# Designing a minibinder against the response regulator ArlR

Here is our target, ArlR: MQILLVEDDLRLGKMMRLLLMKQNNVVTWLTSGEDAIDYAATNRYDIILLDWMLPDVQGIDILKQLREQHITTPIIMMTAKGELEDKISGFETGADDYIVKPFEFVELNMRINALHRRSVGQVTSILEVGPISVDTIKQRVRIRNNDINLTHKEYTLLVLLMEYEGIVPKDMILDKVWSIDEIVSDNNVETLIKRLRQKLGTDIQPYKIKAVRNMGYTLTHDPS

And here is the starting binder, 64 residues long: QRRRPLTEREQEVIEQMLQNIAQLIAMIEQKLAEGGDLSEEDRREEEEDLEELRAMQAEFEAER

Modelled complex:
Amino acid sequence: MQILLVEDDLRLGKMMRLLLMKQNNVVTWLTSGEDAIDYAATNRYDIILLDWMLPDVQGIDILKQLREQHITTPIIMMTAKGELEDKISGFETGADDYIVKPFEFVELNMRINALHRRSVGQVTSILEVGPISVDTIKQRVRIRNNDINLTHKEYTLLVLLMEYEGIVPKDMILDKVWSIDEIVSDNNVETLIKRLRQKLGTDIQPYKIKAVRNMGYTLTHDPS
Amino acid sequence: QRRRPLTEREQEVIEQMLQNIAQLIAMIEQKLAEGGDLSEEDRREEEEDLEELRAMQAEFEAER
């Protein structure tokens, strides 16, 4: 992904840039808000990570200007705990997500990926296919109202199967579930499908994950 | 040298930064150890990143 990072803390910014680059992103890092509007208007970014408190302007004012210019790029605001409670309760900001400092980089990366999926397709907050229910905001999966624990890859695969109409090609599973920096093959897809089937179990009947020879996988109603 | 005690929030920030640094260091060390296909320039870049992260780690540890 092309990511615009606006963060004035040099130590945090440097670590975020390194982490994001290790996840096969191209990162433009700015330490001031004045440049962010021009960069976002003249370049195409998939995601903007925007600090609320910047030395020259507030991040909320940058967000407002971007939306006034009809820039719809997904934005995650990075904020302190007190700022979130005080500022969000008072008005809608137009940001797509928020993360509170200090944060785990695993959580940041999960929010980036979830938001990117929403921006490239229409995703409701609750997905339902038969007995399977997914809260995409909380990333919580239930079968017949019982919680199940999935890994990030298993979760991503399940959501892909639930959202896609028809057969999901193996190449699409590879592209959506693994990052570009991962070396993967058809065996990785088969292994992940097997793990997901085991965790879903028989409680998803009459639905099942069906393999379609030479095509891919589909989550389908099979009342046999 | 006299420093005021850290608040709970300041301690929480330092510990989170140290955890994040440790993850990045481990990722880079694994890449260098397994990177038979790394170019000489790529290897140099990873080693520079690693040195900088270790310097940051020492800074945060001193702030504890």

The site on ArlR has two parts. One is a helix that presents the hydrophobic L12, M15, L18 and L19 alongside the positively charged R11, K14 and K22. The other is a loop, K101 to E104, leading into F105 and V106. The binder's first helix spans both parts, while its second lies along the target helix and brings acidic side chains to those positive charges.

The structures we discuss, and every verdict on whether binding strengthens, weakens or holds, come from computation rather than measurement. Each step makes one or two changes to the best binder so far, which we call the reference.

Step 1. We begin with F60Y, which is expected to enhance affinity. On the binder's second helix, phenylalanine rests against target R11; tyrosine keeps that contact and also reaches target M15. A ring with a polar tip plausibly suits this border between charged and hydrophobic surface. Y60 goes into the reference.

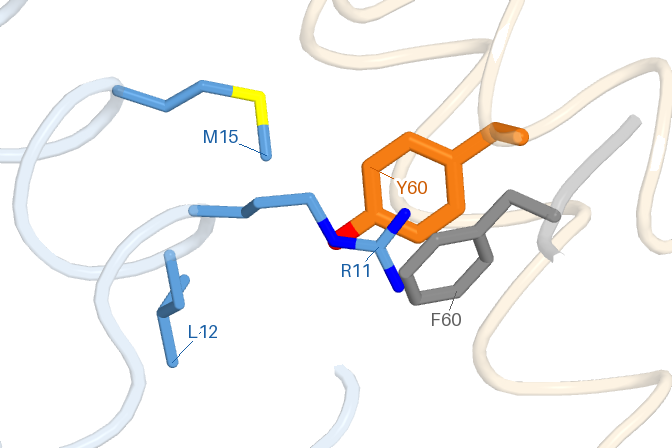
F60Y beside target R11, L12 and M15, with the old side chain in gray, the new one in orange and target residues in blue. In every panel, a dashed line is a polar contact in that particular model; the text follows the consensus of the predictions, so the two can differ.

Step 2. N20F, on the first helix, leaves predicted affinity about the same. Asparagine hydrogen-bonds to the backbone of target F103 and F105. Phenylalanine cannot, and instead nestles among target L12, M15, M16, L19, F103 and F105 as the binder shifts position. Hydrophobic contact seems to offset the missing bonds here, and the reference keeps N20.

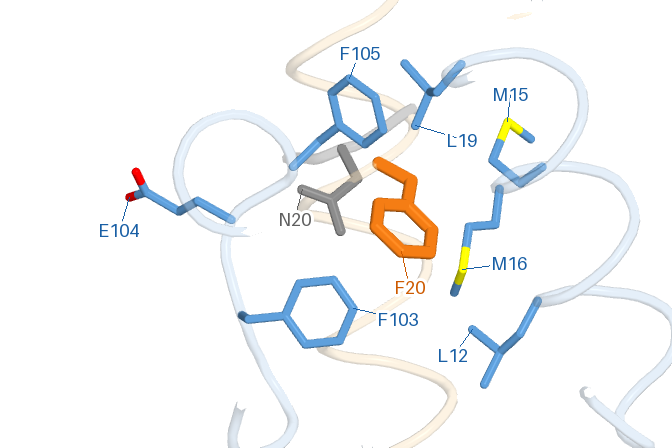
N20F among target L12, M15, M16, L19, F103 and F105.

Step 3. Combining M17Y with N20F gives a predicted loss. Tyrosine retains methionine's contacts with target L12 and M15, touches target R11 and hydrogen-bonds to target D9, while F20 again gives up the backbone bonds and the binder moves. Since N20F alone is neutral on this reference, the tyrosine appears to be the burden in this pairing, despite its extra contacts. We keep neither.

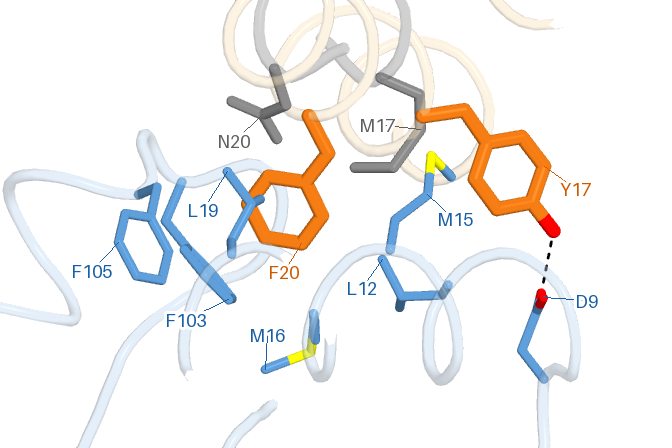
M17Y and N20F with target D9, L12, M15, F103 and F105.

Step 4. E46N and M56I, both on the second helix, are together expected to enhance affinity. At position 46, a salt bridge to target K22 becomes a hydrogen bond. At 56, isoleucine meets the same target residues as methionine, R11, K14 and M15, and elsewhere binder M27 now touches target K22. The less flexible isoleucine may help, but we cannot divide the credit. Both changes carry forward.

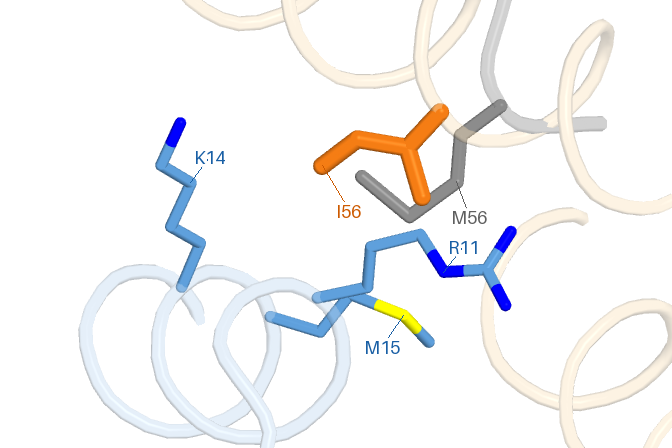
M56I next to target R11, K14 and M15.

Step 5. For N20F with E52D, the result is a large predicted loss. The bonds from position 20 to the target backbone disappear, and the binder settles differently, taking its E12 and V13 off target P102. Binder E52 only grazes target K14 and L18, and the shorter aspartate holds no lasting contact. Either change could contribute, and the reference stands.

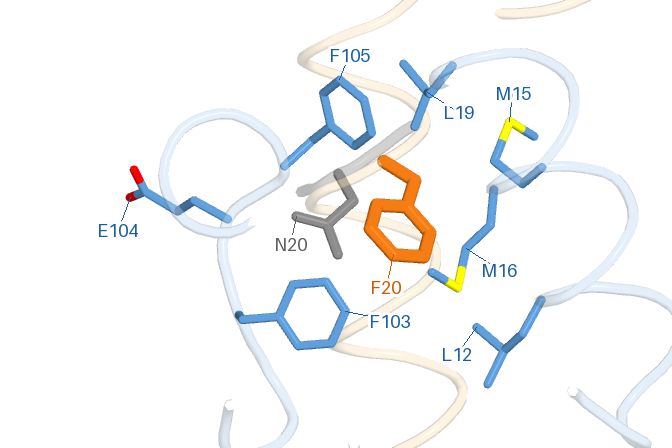
N20F with target L12, M15, M16, L19 and F103 through F105.

Step 6. E12F plus Y60D is expected to reduce affinity sharply. In the reference, binder E12 lies against target P102, and Y60 against target R11. The variant cannot be placed reliably, so we have no new contacts to read. Aspartate might seem a natural partner for arginine, but it removes the ring's broad surface, which may be part of the cost. Both changes are dropped.

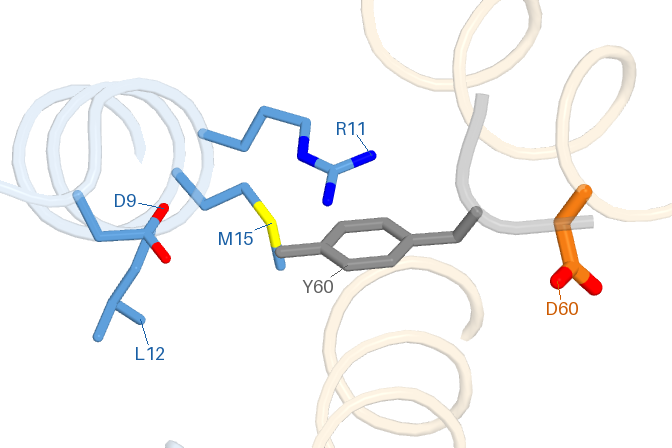
Y60D, superimposed on the reference pose, near target D9, R11, L12 and M15.

Step 7. Now Q16V accompanies Y60D, and the predicted loss is again large. Binder Q16 lies along target P102, F103 and E104, but where the variant sits is uncertain. Y60D is common to this step and the previous one, making it a suspect, although neither isolates it. We stay with the reference.

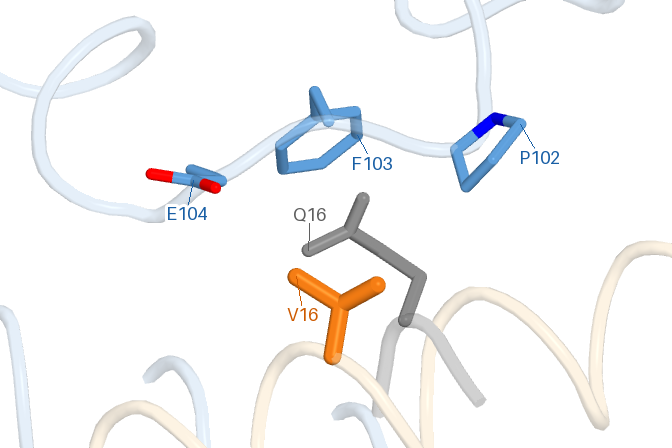
Q16V beside target P102, F103 and E104.

Step 8. Q16Y and E45W bring a steep predicted loss. One puts a ring at the position facing the target loop; the other replaces a glutamate that just brushes target K22. No dependable bound arrangement emerges. Excess bulk at either place is a possible cause, and neither change is retained.

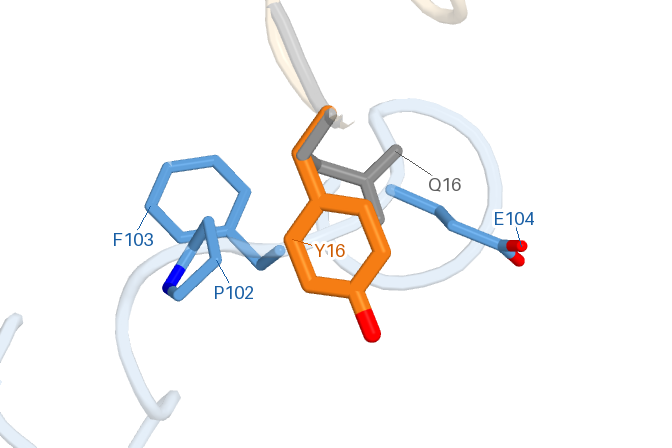
Q16Y, overlaid on the reference pose, with target P102, F103 and E104.

Step 9. L24V together with E41R is expected to reduce affinity. Leucine reaches from the first helix to target M15, L19 and F105; the shorter valine misses M15, and binder M27 also leaves target K22. Position 41 makes no persistent contact with either side chain. Thinner hydrophobic packing is the likelier explanation, though added positive charge could matter near this basic site. The reference is unchanged.

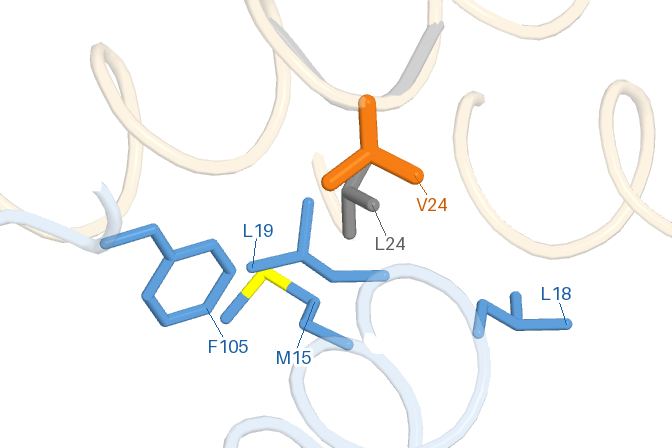
L24V with target M15, L18, L19 and F105, the old binder overlaid on the new pose.

Step 10. With Q16I and E29Q we get a predicted gain. Isoleucine lies on target P102, F103 and E104, just as glutamine does, and position 29 stays out of regular contact. Binder N20 now also touches target E104, while binder R9 loses its hydrogen bond to the backbone of target K101. A compact hydrophobic group may fit the surface around the proline better, though the two changes are not tested separately. Both join the reference.

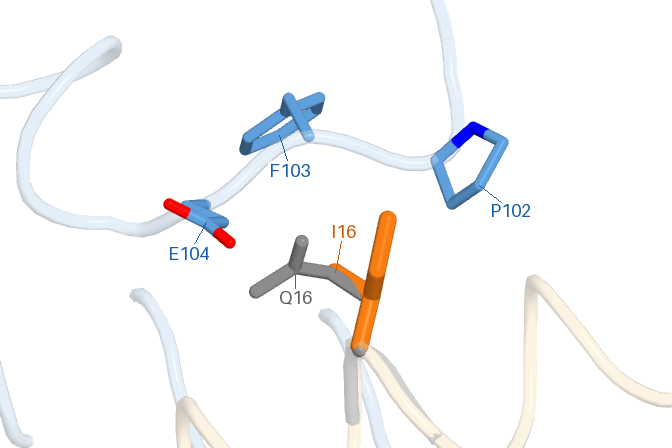
Q16I against target P102, F103 and E104, the old binder overlaid on the new pose.

Step 11. V13T makes no appreciable difference to predicted affinity. Valine and threonine have nearly the same branched shape, and both touch target P102. The hydroxyl appears to be tolerated without adding anything, so V13 stays.

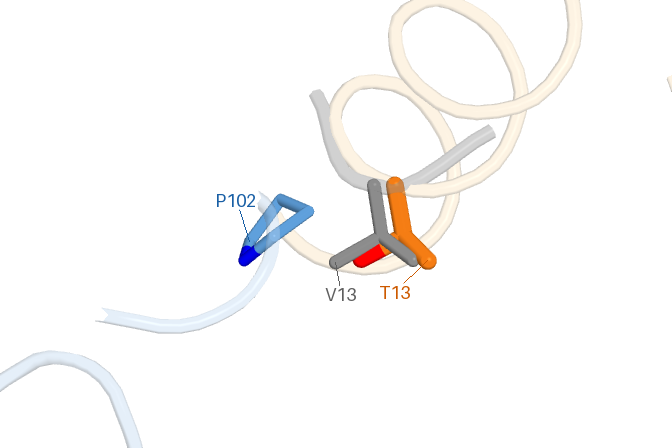
V13T beside target P102.

Step 12. N20F paired with Q23D is expected to reduce affinity greatly. F20 contacts target M15, F103 and F105 without asparagine's backbone bonds. Position 23 goes from skimming target F105 and V106 to resting on F105, which puts a charge against a hydrophobic ring, probably a poor match. Binder M17 also loses target L12. We take neither change.

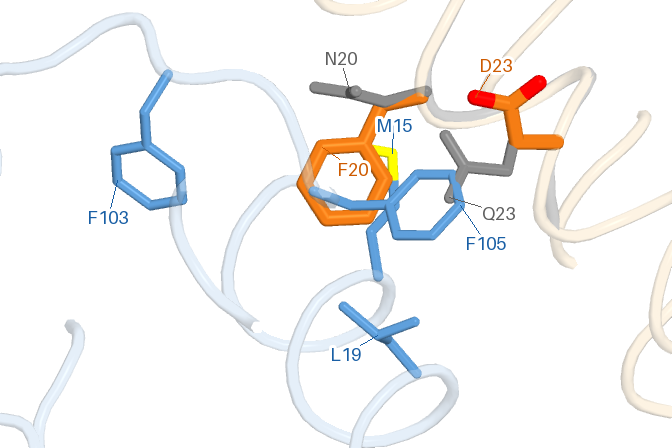
N20F and Q23D with target M15, L19, F103 and F105, the old binder overlaid on the new pose.

Step 13. I16D and D49Y produce a large predicted loss. The first puts a charge where isoleucine meets the target loop. The second removes an aspartate that touches target L18 and forms a salt bridge with target K22. Both could plausibly hurt, but the modelled complex is too uncertain to show how. The reference holds.

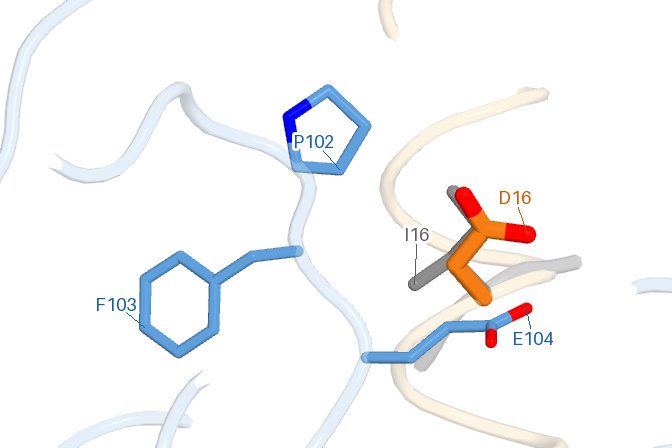
I16D, superimposed on the reference pose, beside target P102, F103 and E104.

Step 14. We return to N20F with E52D on the current reference, and see a heavy predicted loss. This time aspartate preserves glutamate's salt bridge to target K14. F20 touches target M15, L19 and F103 through F105 but lacks the backbone bonds. Binder D49 and I56 lose target L18 and M15 respectively, and binder K31 comes close to target K22, where repulsion may add to the cost. The pair is set aside.

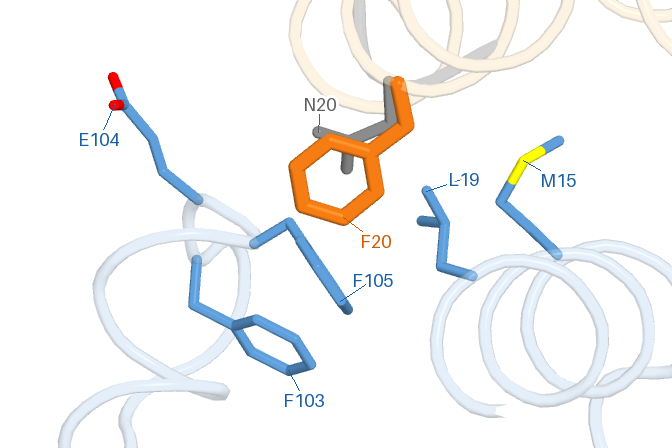
N20F with target M15, L19 and F103 through F105, the old binder overlaid on the new pose.

Step 15. N20F by itself is expected to reduce affinity severely. Asparagine's bonds to target F103 and F105 are no longer possible, and no trustworthy placement is found. The change that is neutral in step 2 is thus costly on this reference, and could be enough to explain steps 12 and 14. The contacts do not tell us why the background matters so much. N20 remains.

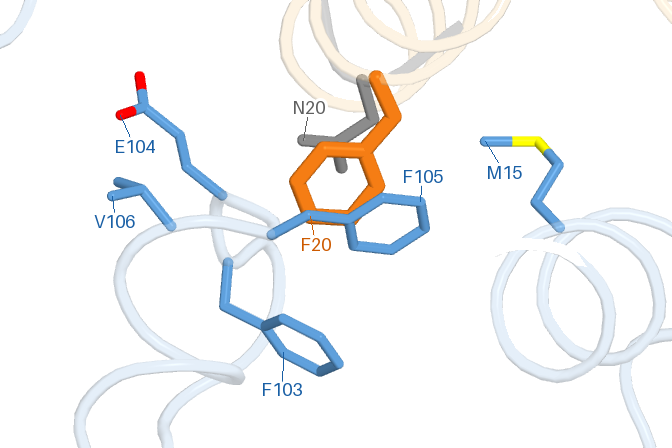
N20F, overlaid on the reference pose, near target M15 and F103 through V106.

The best design overall is the one from step 10, carrying Q16I, E29Q, E46N, M56I and F60Y, with a large predicted gain over the start.

Here is its sequence: QRRRPLTEREQEVIEIMLQNIAQLIAMIQQKLAEGGDLSEEDRRENEEDLEELRAIQAEYEAER

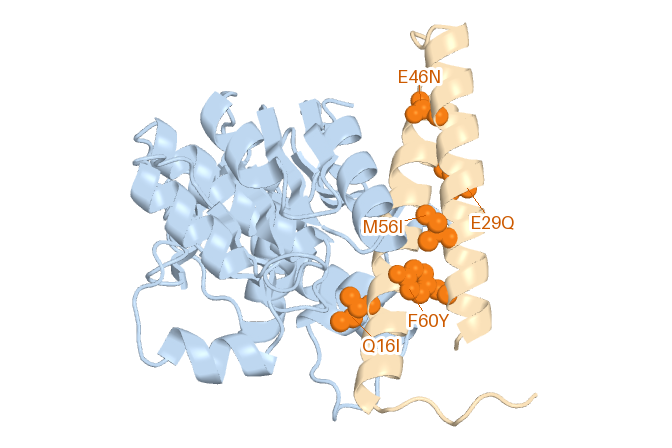
The whole final complex, with ArlR in pale blue, the binder in pale orange and side chains that differ from the start as orange spheres.

So what does ArlR want from a binder? Along its loop, the predictions favor asparagine at binder position 20, bonded to the backbone of target F103 and F105, supported by compact side chains: isoleucine at 16, and valine or threonine at 13. Over the target's hydrophobic L12, M15, L18 and L19, they favor a nonpolar face made of binder M17, I21, L24, M27, L53 and I56.

Around that face, the preferred design answers the target's positive charges. Binder N46 and D49 meet target K22, binder E52 meets target K14, and binder E59 and E63 pair with target R11. Tyrosine at binder position 60 rests against that same arginine, and is the only change with a predicted gain in isolation.

The predictions argue against phenylalanine at 20, which is neutral at best. More tentatively, because these changes come in pairs, they disfavor aspartate at 16 or 60, tyrosine at 16 or 17, a shorter side chain at 24, and removal of the acid at 49.